# Design review: an antibody Fv against a DUF4248 protein

A phenylalanine on a short strand near the target's N terminus sits at the centre of this site, where both antibody chains meet it. The target is a DUF4248 domain-containing protein from Bacteroides stercorirosoris.

Target sequence: MLFHPFSMKKSELALLYFPESTPAVGTNRLMRWVHSCPPLMEELEAAGYHRSQKLLMSRQVSLIIRHLGDP

Starting Fv: VH: EVQLVESGGALVQPGRSLRLSCAASGFTFSDNSMHWVRQAPGKGLEWVSGISDDGSYTGYADSVKGRFTISRDNAKNSLYLQVNSLRAEDTALYYCVKTKIVSVSSGITYAPMDYWGQGTLVTVSS VL: DIVMTQFPLSLPVTPGEPASISCRSSQSVLVIPGINLLDWYLQKPGQSPQLLIYLASNRASGVPDRFSGSGSGTDFTLKISRVEAEDVGVYYCMQSFDGATFGQGTRLEIK

Structure prediction before any mutation:
Amino acid sequence: MLFHPFSMKKSELALLYFPESTPAVGTNRLMRWVHSCPPLMEELEAAGYHRSQKLLMSRQVSLIIRHLGDP
Amino acid sequence: EVQLVESGGALVQPGRSLRLSCAASGFTFSDNSMHWVRQAPGKGLEWVSGISDDGSYTGYADSVKGRFTISRDNAKNSLYLQVNSLRAEDTALYYCVKTKIVSVSSGITYAPMDYWGQGTLVTVSS
Amino acid sequence: DIVMTQFPLSLPVTPGEPASISCRSSQSVLVIPGINLLDWYLQKPGQSPQLLIYLASNRASGVPDRFSGSGSGTDFTLKISRVEAEDVGVYYCMQSFDGATFGQGTRLEIK
Repeated sequence: MLFHPFSMKKSELALLYFPESTPAVGTNRLMRWVHSCPPLMEELEAAGYHRSQKLLMSRQVSLIIRHLGDP
Repeated sequence: EVQLVESGGALVQPGRSLRLSCAASGFTFSDNSMHWVRQAPGKGLEWVSGISDDGSYTGYADSVKGRFTISRDNAKNSLYLQVNSLRAEDTALYYCVKTKIVSVSSGITYAPMDYWGQGTLVTVSS
Repeated sequence: DIVMTQFPLSLPVTPGEPASISCRSSQSVLVIPGINLLDWYLQKPGQSPQLLIYLASNRASGVPDRFSGSGSGTDFTLKISRVEAEDVGVYYCMQSFDGATFGQGTRLEIK
């Protein structure tokens, strides 16, 4: 397990991409997009990502943005 | 007043082991992640290891992976570093370091290293 | 590993004059717009390090406003607007994006 000093909620990242959505709707939209991208999922899993996570560490956030674009 | 008091540093031969300890007081130890950072004599700072507030996440510098083990005992307000298979390049003053959680915005936090102890000296020499 | 490079390594300064220290990372430490995982520390002679700046530009508690941090991505700068005698020591930048890595340090001295 990796120690990380930075923490960001999935819902908070989702609101950056979809600022007019509710946290729940935005999170579902973002994660649908993320989970349907096999290259991104491969890198996220190598960076310790689990689908049940509510919090993202810095590398996981960076990978999402790299694949999906700036929010 | 925050205090971090390191102990367990010694002069040892290569290949030996030591257990470094850090006694914490003046803050809620169990709320804060902790680090070990070392400094070779006359040299710069090198991060060694970090541990989350509940101990469930740990991290290590590549130079110490497999040889060093960080742990904590929140009931005793203590942080530990087991240092095995010591080498000459491990010679350093070892600092115990606490973080302070800062809220960047809603749902985003960061834990910078805000207080450092005085260090305990490990010397590895044949 | 992310390598952190500081320059200059030695910085002699006349009291009252400004100082500028640069830090470059081998990889971007930007997580989201505006948030760079880059901190600055000062180690005064004979003392343990102390936190000066976190997240590139935020002054830690008790740090005078003559200290400021800026930069994004891979290039960062620490500035001291008017150097005082108490500012003598070694300055380190540190990334916390992936593990932690310090720069090699910049020794600030009064000339």

All structures and binding effects described here come from computation, not measurement. Binder residues carry H: or L: for the heavy or light chain and are numbered sequentially along each; target residues have no prefix.

That phenylalanine, Phe6, initially lies against H:Ile108, H:Tyr110, L:Val31, L:Ile35 and L:Leu37. CDR-H3 runs alongside it, pairing backbone to backbone with Pro5, Ser7 and Lys9. CDR-H1 and CDR-H2 gather around Phe3, while CDR-L3 meets the helix bearing Ser58. Each step modifies the template, meaning the best design so far.

## 1. H:Ser52 and H:Gly107

Swapping H:serine 52 to tyrosine and H:glycine 107 to aspartate is predicted to leave a much weaker binder. The aspartate keeps the backbone bond to Lys9 and adds a salt bridge, but sits near the like charge of Glu12. The tyrosine reaches Phe3 and the His4 backbone, while H:Tyr57 and H:Thr58 lose Phe3. The new contacts may cost more than they return.

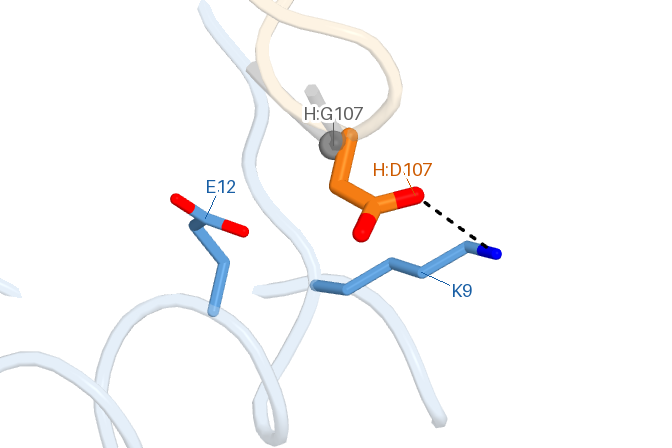
H:glycine 107 to aspartate beside Lys9 and Glu12, with the old residue gray, the new one orange and target residues blue. In every panel, a dashed line is a polar contact in that particular model; the text counts only contacts that most of the models share.

## 2. H:Ser52, H:Ser56 and H:Ile108

For the variant with H:serine 52 to glycine, H:serine 56 to asparagine and H:isoleucine 108 to aspartate, predicted affinity declines steeply. No reliable bound structure emerges. Both serines only graze the target, whereas the isoleucine rests on Phe6, Met8 and Glu12, so a carboxylate in that greasy, partly acidic spot is the likeliest culprit.

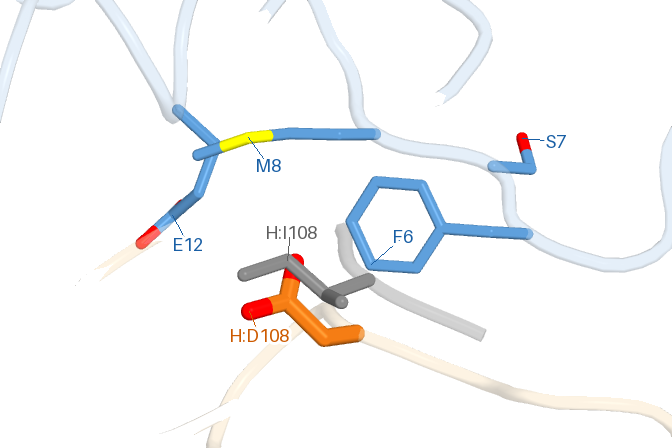
H:isoleucine 108 to aspartate, overlaid on the template's pose, with Phe6, Ser7, Met8 and Glu12.

## 3. H:Gly50, H:Thr58 and H:Thr109

Engineered into the template, H:glycine 50 to arginine, H:threonine 58 to asparagine and H:threonine 109 to phenylalanine roughly preserve modelled binding. The arginine hydrogen-bonds to His4, and the phenylalanine reaches Leu55 while keeping the backbone bond to Ser7. Phe3, however, loses both H:His35 and its backbone bond to H:58. Gains and losses appear to cancel, and the template stays.

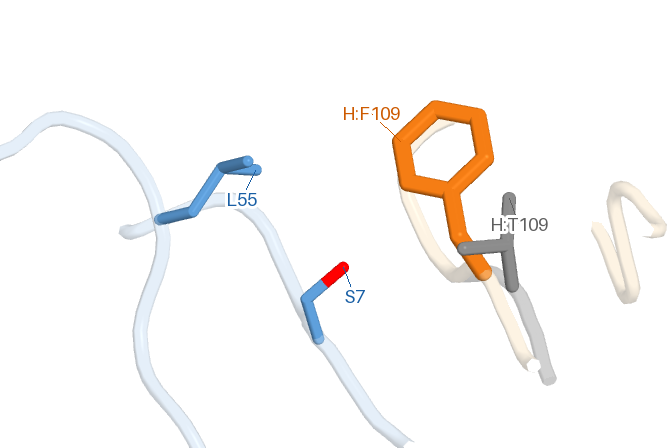
H:threonine 109 to phenylalanine, with Ser7 and Leu55.

## 4. H:Tyr57, H:Ser106 and L:Leu37

Changing H:tyrosine 57 to leucine, H:serine 106 to lysine and L:leucine 37 to tyrosine is expected to weaken the complex. The binder shifts: H:57 leaves Met1, Leu2 and Phe3 for Leu55, L:37 moves from Phe6 to Ser58, and the lysine merely brushes Leu16. Phe3 also loses H:Ser33, H:His35 and H:Thr58, which new packing elsewhere apparently cannot offset.

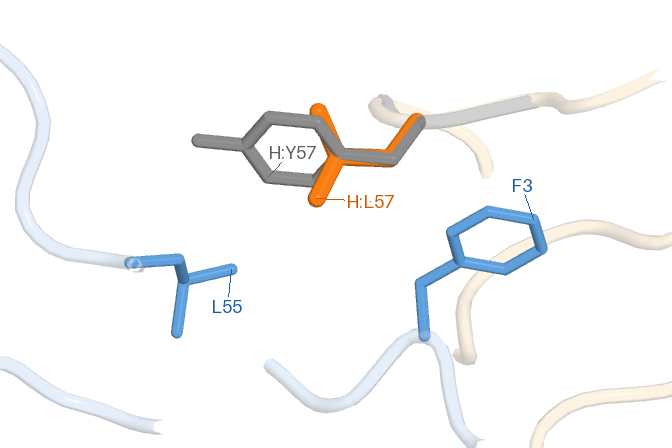
H:tyrosine 57 to leucine, with Phe3 and Leu55 and the old binder overlaid on the new pose.

## 5. H:Ile51 and H:Gly107

Swapping H:isoleucine 51 to threonine and H:glycine 107 to phenylalanine gives a weaker predicted binder. H:51 remains marginal to Phe3. The new ring leans on Glu12, but the backbone bond to Lys9 disappears, suggesting that bulk here disturbs the pairing with the target strand.

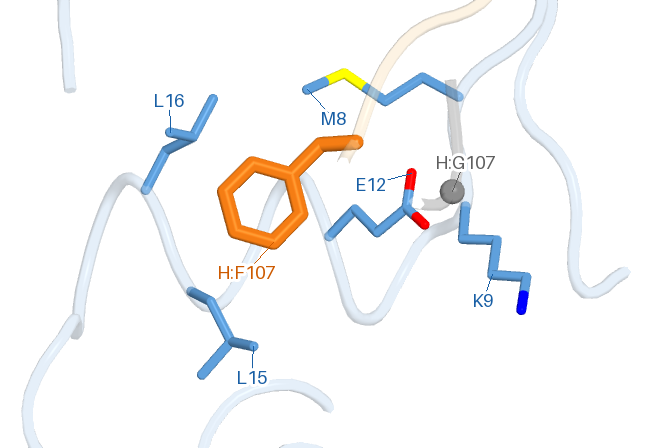
H:glycine 107 to phenylalanine among Met8, Lys9, Glu12, Leu15 and Leu16.

## 6. H:Ile51, H:Ser56 and L:Leu37

With H:isoleucine 51 to valine, H:serine 56 to valine and L:leucine 37 to phenylalanine, computed affinity falls sharply. The variant cannot be placed with confidence. Of the original residues, only the leucine makes a substantial contact, against Phe6, so crowding by the larger ring is a plausible cause.

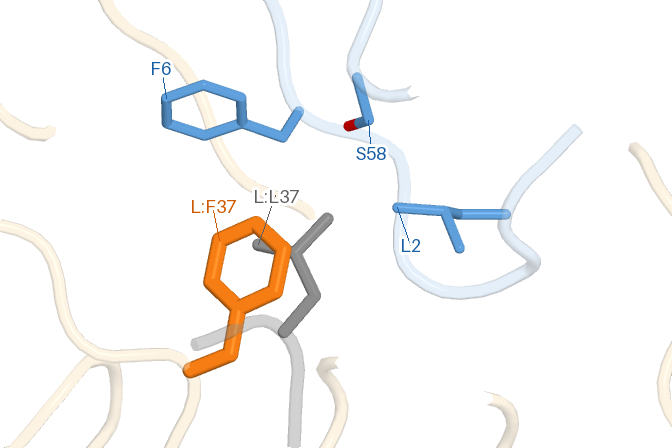
L:leucine 37 to phenylalanine, with Leu2, Phe6 and Ser58.

## 7. H:Ile101 and L:Ile32

Built into the template, H:isoleucine 101 to threonine and L:isoleucine 32 to methionine tighten predicted binding. The methionine keeps Met8 but gives up Leu16, and neighbouring L:Pro33 gains Asp70. H:101 has no stable target contact before or after. An unbranched side chain may let CDR-L1 settle better, though the contacts explain little. Both substitutions carry forward.

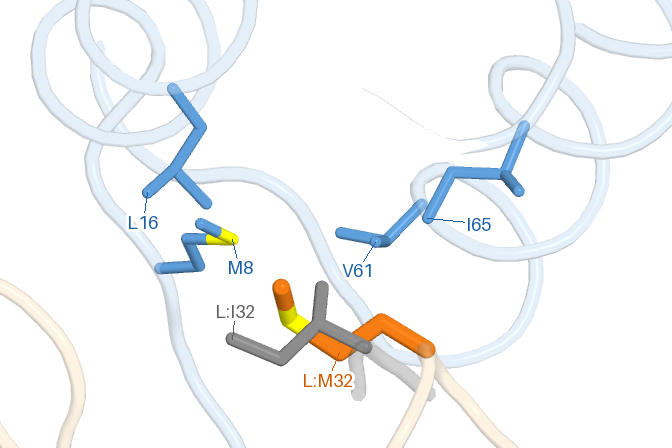
L:isoleucine 32 to methionine, with Met8, Leu16, Val61 and Ile65.

## 8. H:Ser33 and L:Pro33

Changing H:serine 33 to arginine and L:proline 33 to phenylalanine is expected to weaken the complex greatly. The serine sits against Phe3 and the proline against Asp70, and their replacements yield no dependable pose. Arginine may be too large beside Phe3, although the light-chain change could contribute.

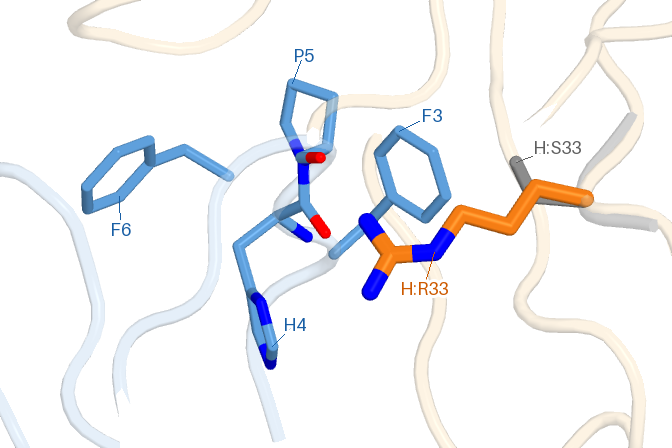
H:serine 33 to arginine, overlaid on the template's pose, with Phe3, His4, Pro5 and Phe6.

## 9. H:Gly107 and L:Ile35

Swapping H:glycine 107 to arginine and L:isoleucine 35 to glycine is predicted to leave a weaker binder. H:107 trades its Lys9 backbone bond for contact with Leu16, and L:35 no longer covers Phe6. H:Ile108 also loses Phe6 and Met8, and H:Thr109 its backbone bond to Ser7. Despite some new contacts elsewhere, CDR-H3 seems to peel off the strand.

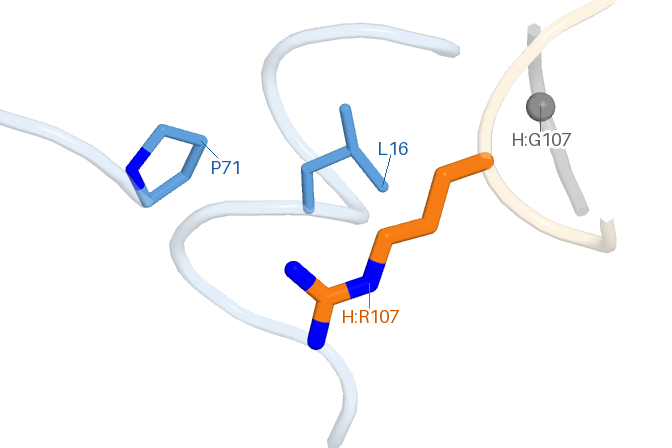
H:glycine 107 to arginine, with Leu16 and Pro71 and the old binder overlaid on the new pose.

## 10. H:Ser106 and H:Gly107

For the variant with H:serine 106 to proline and H:glycine 107 to alanine, modelled affinity declines. The proline loses a faint contact with Glu12, while the alanine touches Lys9 and Glu12 but lacks the backbone bond. Both substitutions restrict backbone angles, which may keep the loop from the shape that pairing requires.

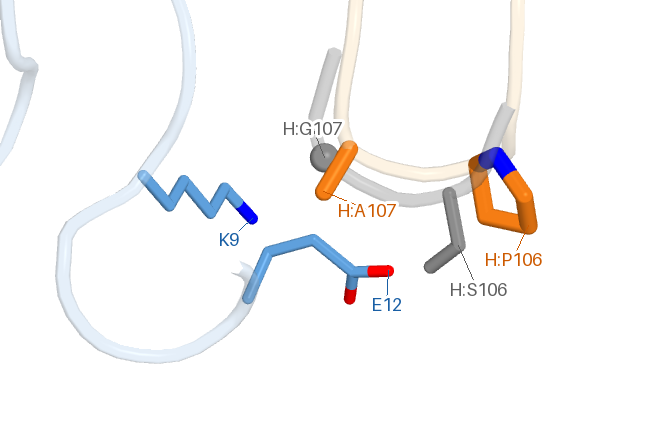
H:glycine 107 to alanine and H:serine 106 to proline, with Lys9 and Glu12.

## 11. H:Thr109 and L:Phe97

Introduced into the template, H:threonine 109 to leucine and L:phenylalanine 97 to tyrosine loosen predicted binding severely. Leucine keeps the backbone bond to Ser7 but has no hydroxyl for the side-chain bond. The tyrosine gains a hydrogen bond to Ser62 yet leaves Arg59, which also loses its salt bridge with L:Asp98. Either substitution could account for the drop.

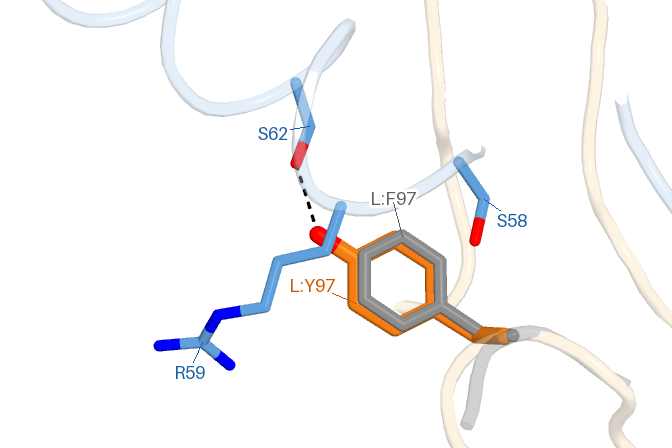
L:phenylalanine 97 to tyrosine, with Ser58, Arg59 and Ser62.

## 12. H:Ser106 and H:Ile108

Changing H:serine 106 to alanine and H:isoleucine 108 to asparagine is expected to weaken the complex greatly. The alanine gives up only a glancing contact with Glu12. The asparagine still meets Phe6 and Met8, but the flanking hydrogen bonds to Ser7 and Lys9 vanish. A hydrophobic anchor at H:108 probably helps hold its neighbours in register.

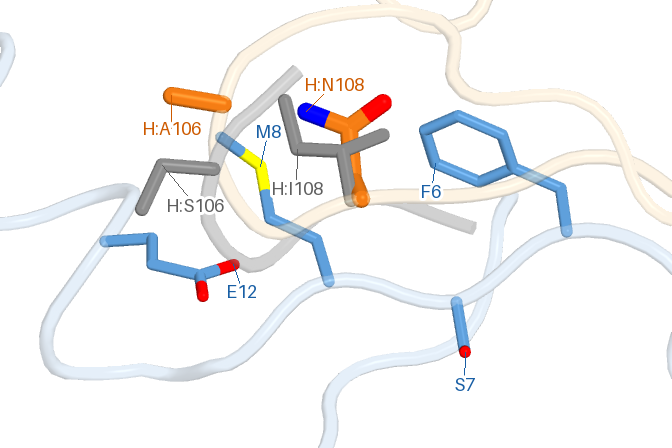
H:isoleucine 108 to asparagine and H:serine 106 to alanine, with Phe6, Ser7, Met8 and Glu12.

## 13. H:Tyr57 and H:Tyr110

Swapping H:tyrosine 57 to histidine and H:tyrosine 110 to arginine gives a far weaker predicted binder. H:57 abandons Met1 and Leu2 for Leu55, and H:Ser33 loses Phe3. The arginine stays on Pro5 and Phe6, even adding a hydrogen bond to the Pro5 backbone, but pairing with Ser7 and Lys9 breaks. The tyrosines may help position the heavy-chain loops.

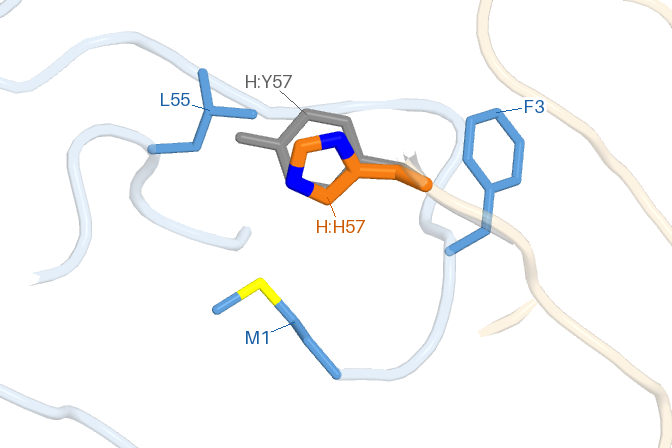
H:tyrosine 57 to histidine, with Met1, Phe3 and Leu55 and the old binder overlaid on the new pose.

## 14. H:Thr109, H:Tyr110 and L:Gln27

With H:threonine 109 to asparagine, H:tyrosine 110 to methionine and L:glutamine 27 to serine, computed affinity declines steeply. Both new heavy-chain residues only skim the stretch from Pro5 to Ser7, and the bonds to Ser7 and Lys9 are gone. That loss probably matters more than the faint Arg59 contact surrendered at L:27.

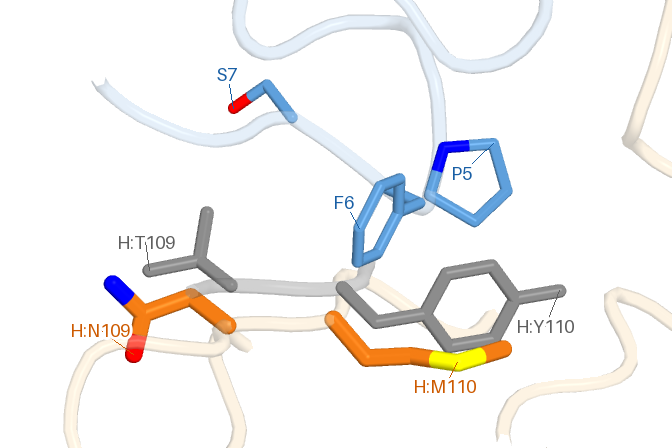
H:threonine 109 to asparagine and H:tyrosine 110 to methionine, with Pro5, Phe6 and Ser7.

## 15. H:Ser106 and L:Leu37

Engineered into the template, H:serine 106 to glutamate and L:leucine 37 to valine tighten modelled binding. The glutamate, like the serine, hardly meets Glu12, and the valine eases away from Phe6. L:Phe97 loses its backbone bond to Ser58, but Arg59 gains a hydrogen bond from L:Gln27 and packing from L:Asp98. The smaller valine may let the light chain reseat against the helix. Both substitutions join the template.

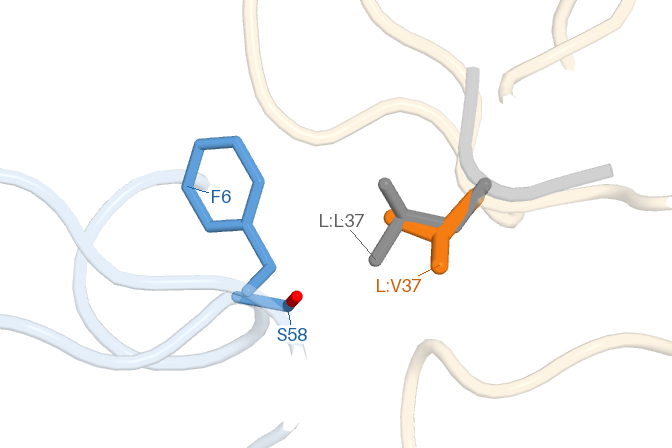
L:leucine 37 to valine, with Phe6 and Ser58.

## 16. L:Ile35 and L:Phe97

Changing L:isoleucine 35 to arginine and L:phenylalanine 97 to lysine is expected to weaken the complex severely. No trustworthy pose results, so only the old contacts offer clues. Arginine would put a charge where isoleucine covers Phe6, and lysine would replace a ring lying along Ser58, Arg59 and Ser62 with a charge likely to repel Arg59.

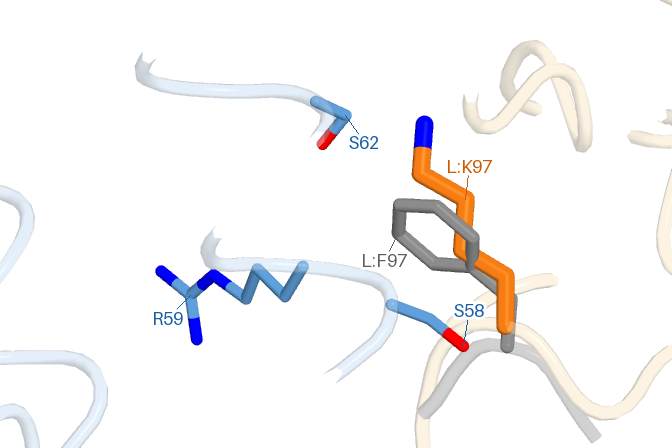
L:phenylalanine 97 to lysine, with Ser58, Arg59 and Ser62.

## 17. H:Thr99, H:Ala111 and L:Pro33

Swapping H:threonine 99 to serine, H:alanine 111 to serine and L:proline 33 to lysine is predicted to give a stronger binder. H:111 retains its backbone bond to Pro5, H:99 still makes no lasting target contact, and L:33 sheds slight contacts with Ile65 and Asp70. These contacts do not explain the gain. All three substitutions are kept.

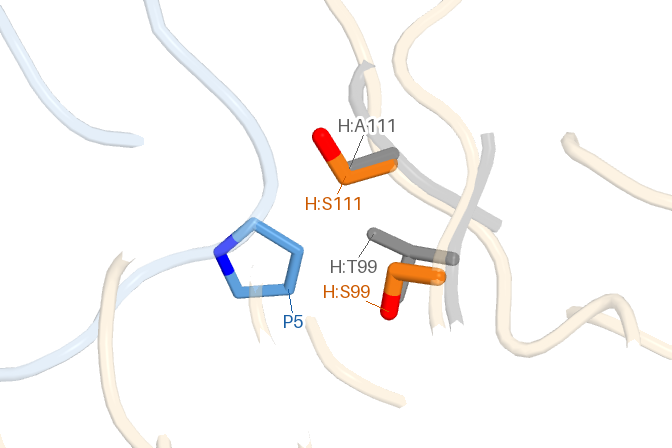
H:alanine 111 to serine and H:threonine 99 to serine, with Pro5.

## The resulting design and what the target wants

The best design combines steps 7, 15 and 17. It has a confidently modelled interface and is predicted to bind far better than the starting Fv.

Final Fv: VH: EVQLVESGGALVQPGRSLRLSCAASGFTFSDNSMHWVRQAPGKGLEWVSGISDDGSYTGYADSVKGRFTISRDNAKNSLYLQVNSLRAEDTALYYCVKSKTVSVSEGITYSPMDYWGQGTLVTVSS VL: DIVMTQFPLSLPVTPGEPASISCRSSQSVLVMKGINVLDWYLQKPGQSPQLLIYLASNRASGVPDRFSGSGSGTDFTLKISRVEAEDVGVYYCMQSFDGATFGQGTRLEIK

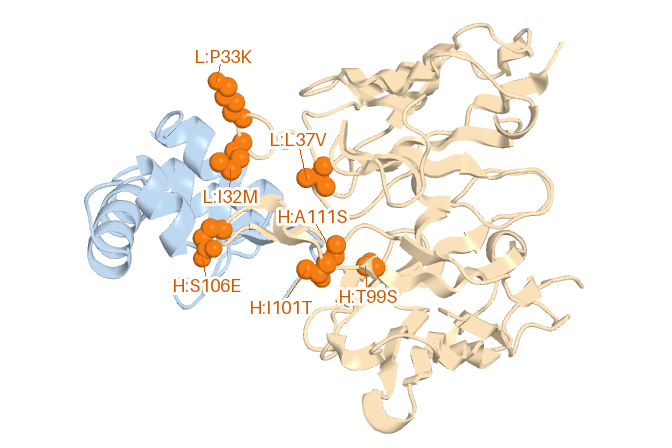
The final complex, with the target pale blue, the binder pale orange and side chains that differ from the start as orange spheres.

Every step changes several residues, so preferences at single positions are inferences. Above all, the predictions favor a CDR-H3 whose backbone pairs with Lys9, Ser7 and Pro5 through H:107, H:109 and H:111. They favor glycine at H:107, hydrophobic isoleucine at H:108 over Phe6 and Met8, and tyrosine at H:110 over Pro5 and Phe6. Threonine at H:109 adds a hydrogen bond to Ser7, though phenylalanine is tolerated in one combination.

Around that core, the favored design holds Phe3 with a small H:Ser33, H:His35 and the H:Thr58 backbone, and covers Met1 and Leu2 with H:Tyr57. Nonpolar L:Val31, L:Met32 and L:Ile35 shield Phe6 and Met8, and L:37 fares better aliphatic than aromatic. On the helix, L:Phe97 supplies packing while L:Gln27 and acidic L:Asp98 engage Arg59.

The predictions disfavor any side chain tried at H:107, polar or charged replacements for the hydrophobic anchors, and added bulk at H:33 or H:52. The predicted gains come from changes, mostly at the margins of the interface, that leave the strand pairing intact.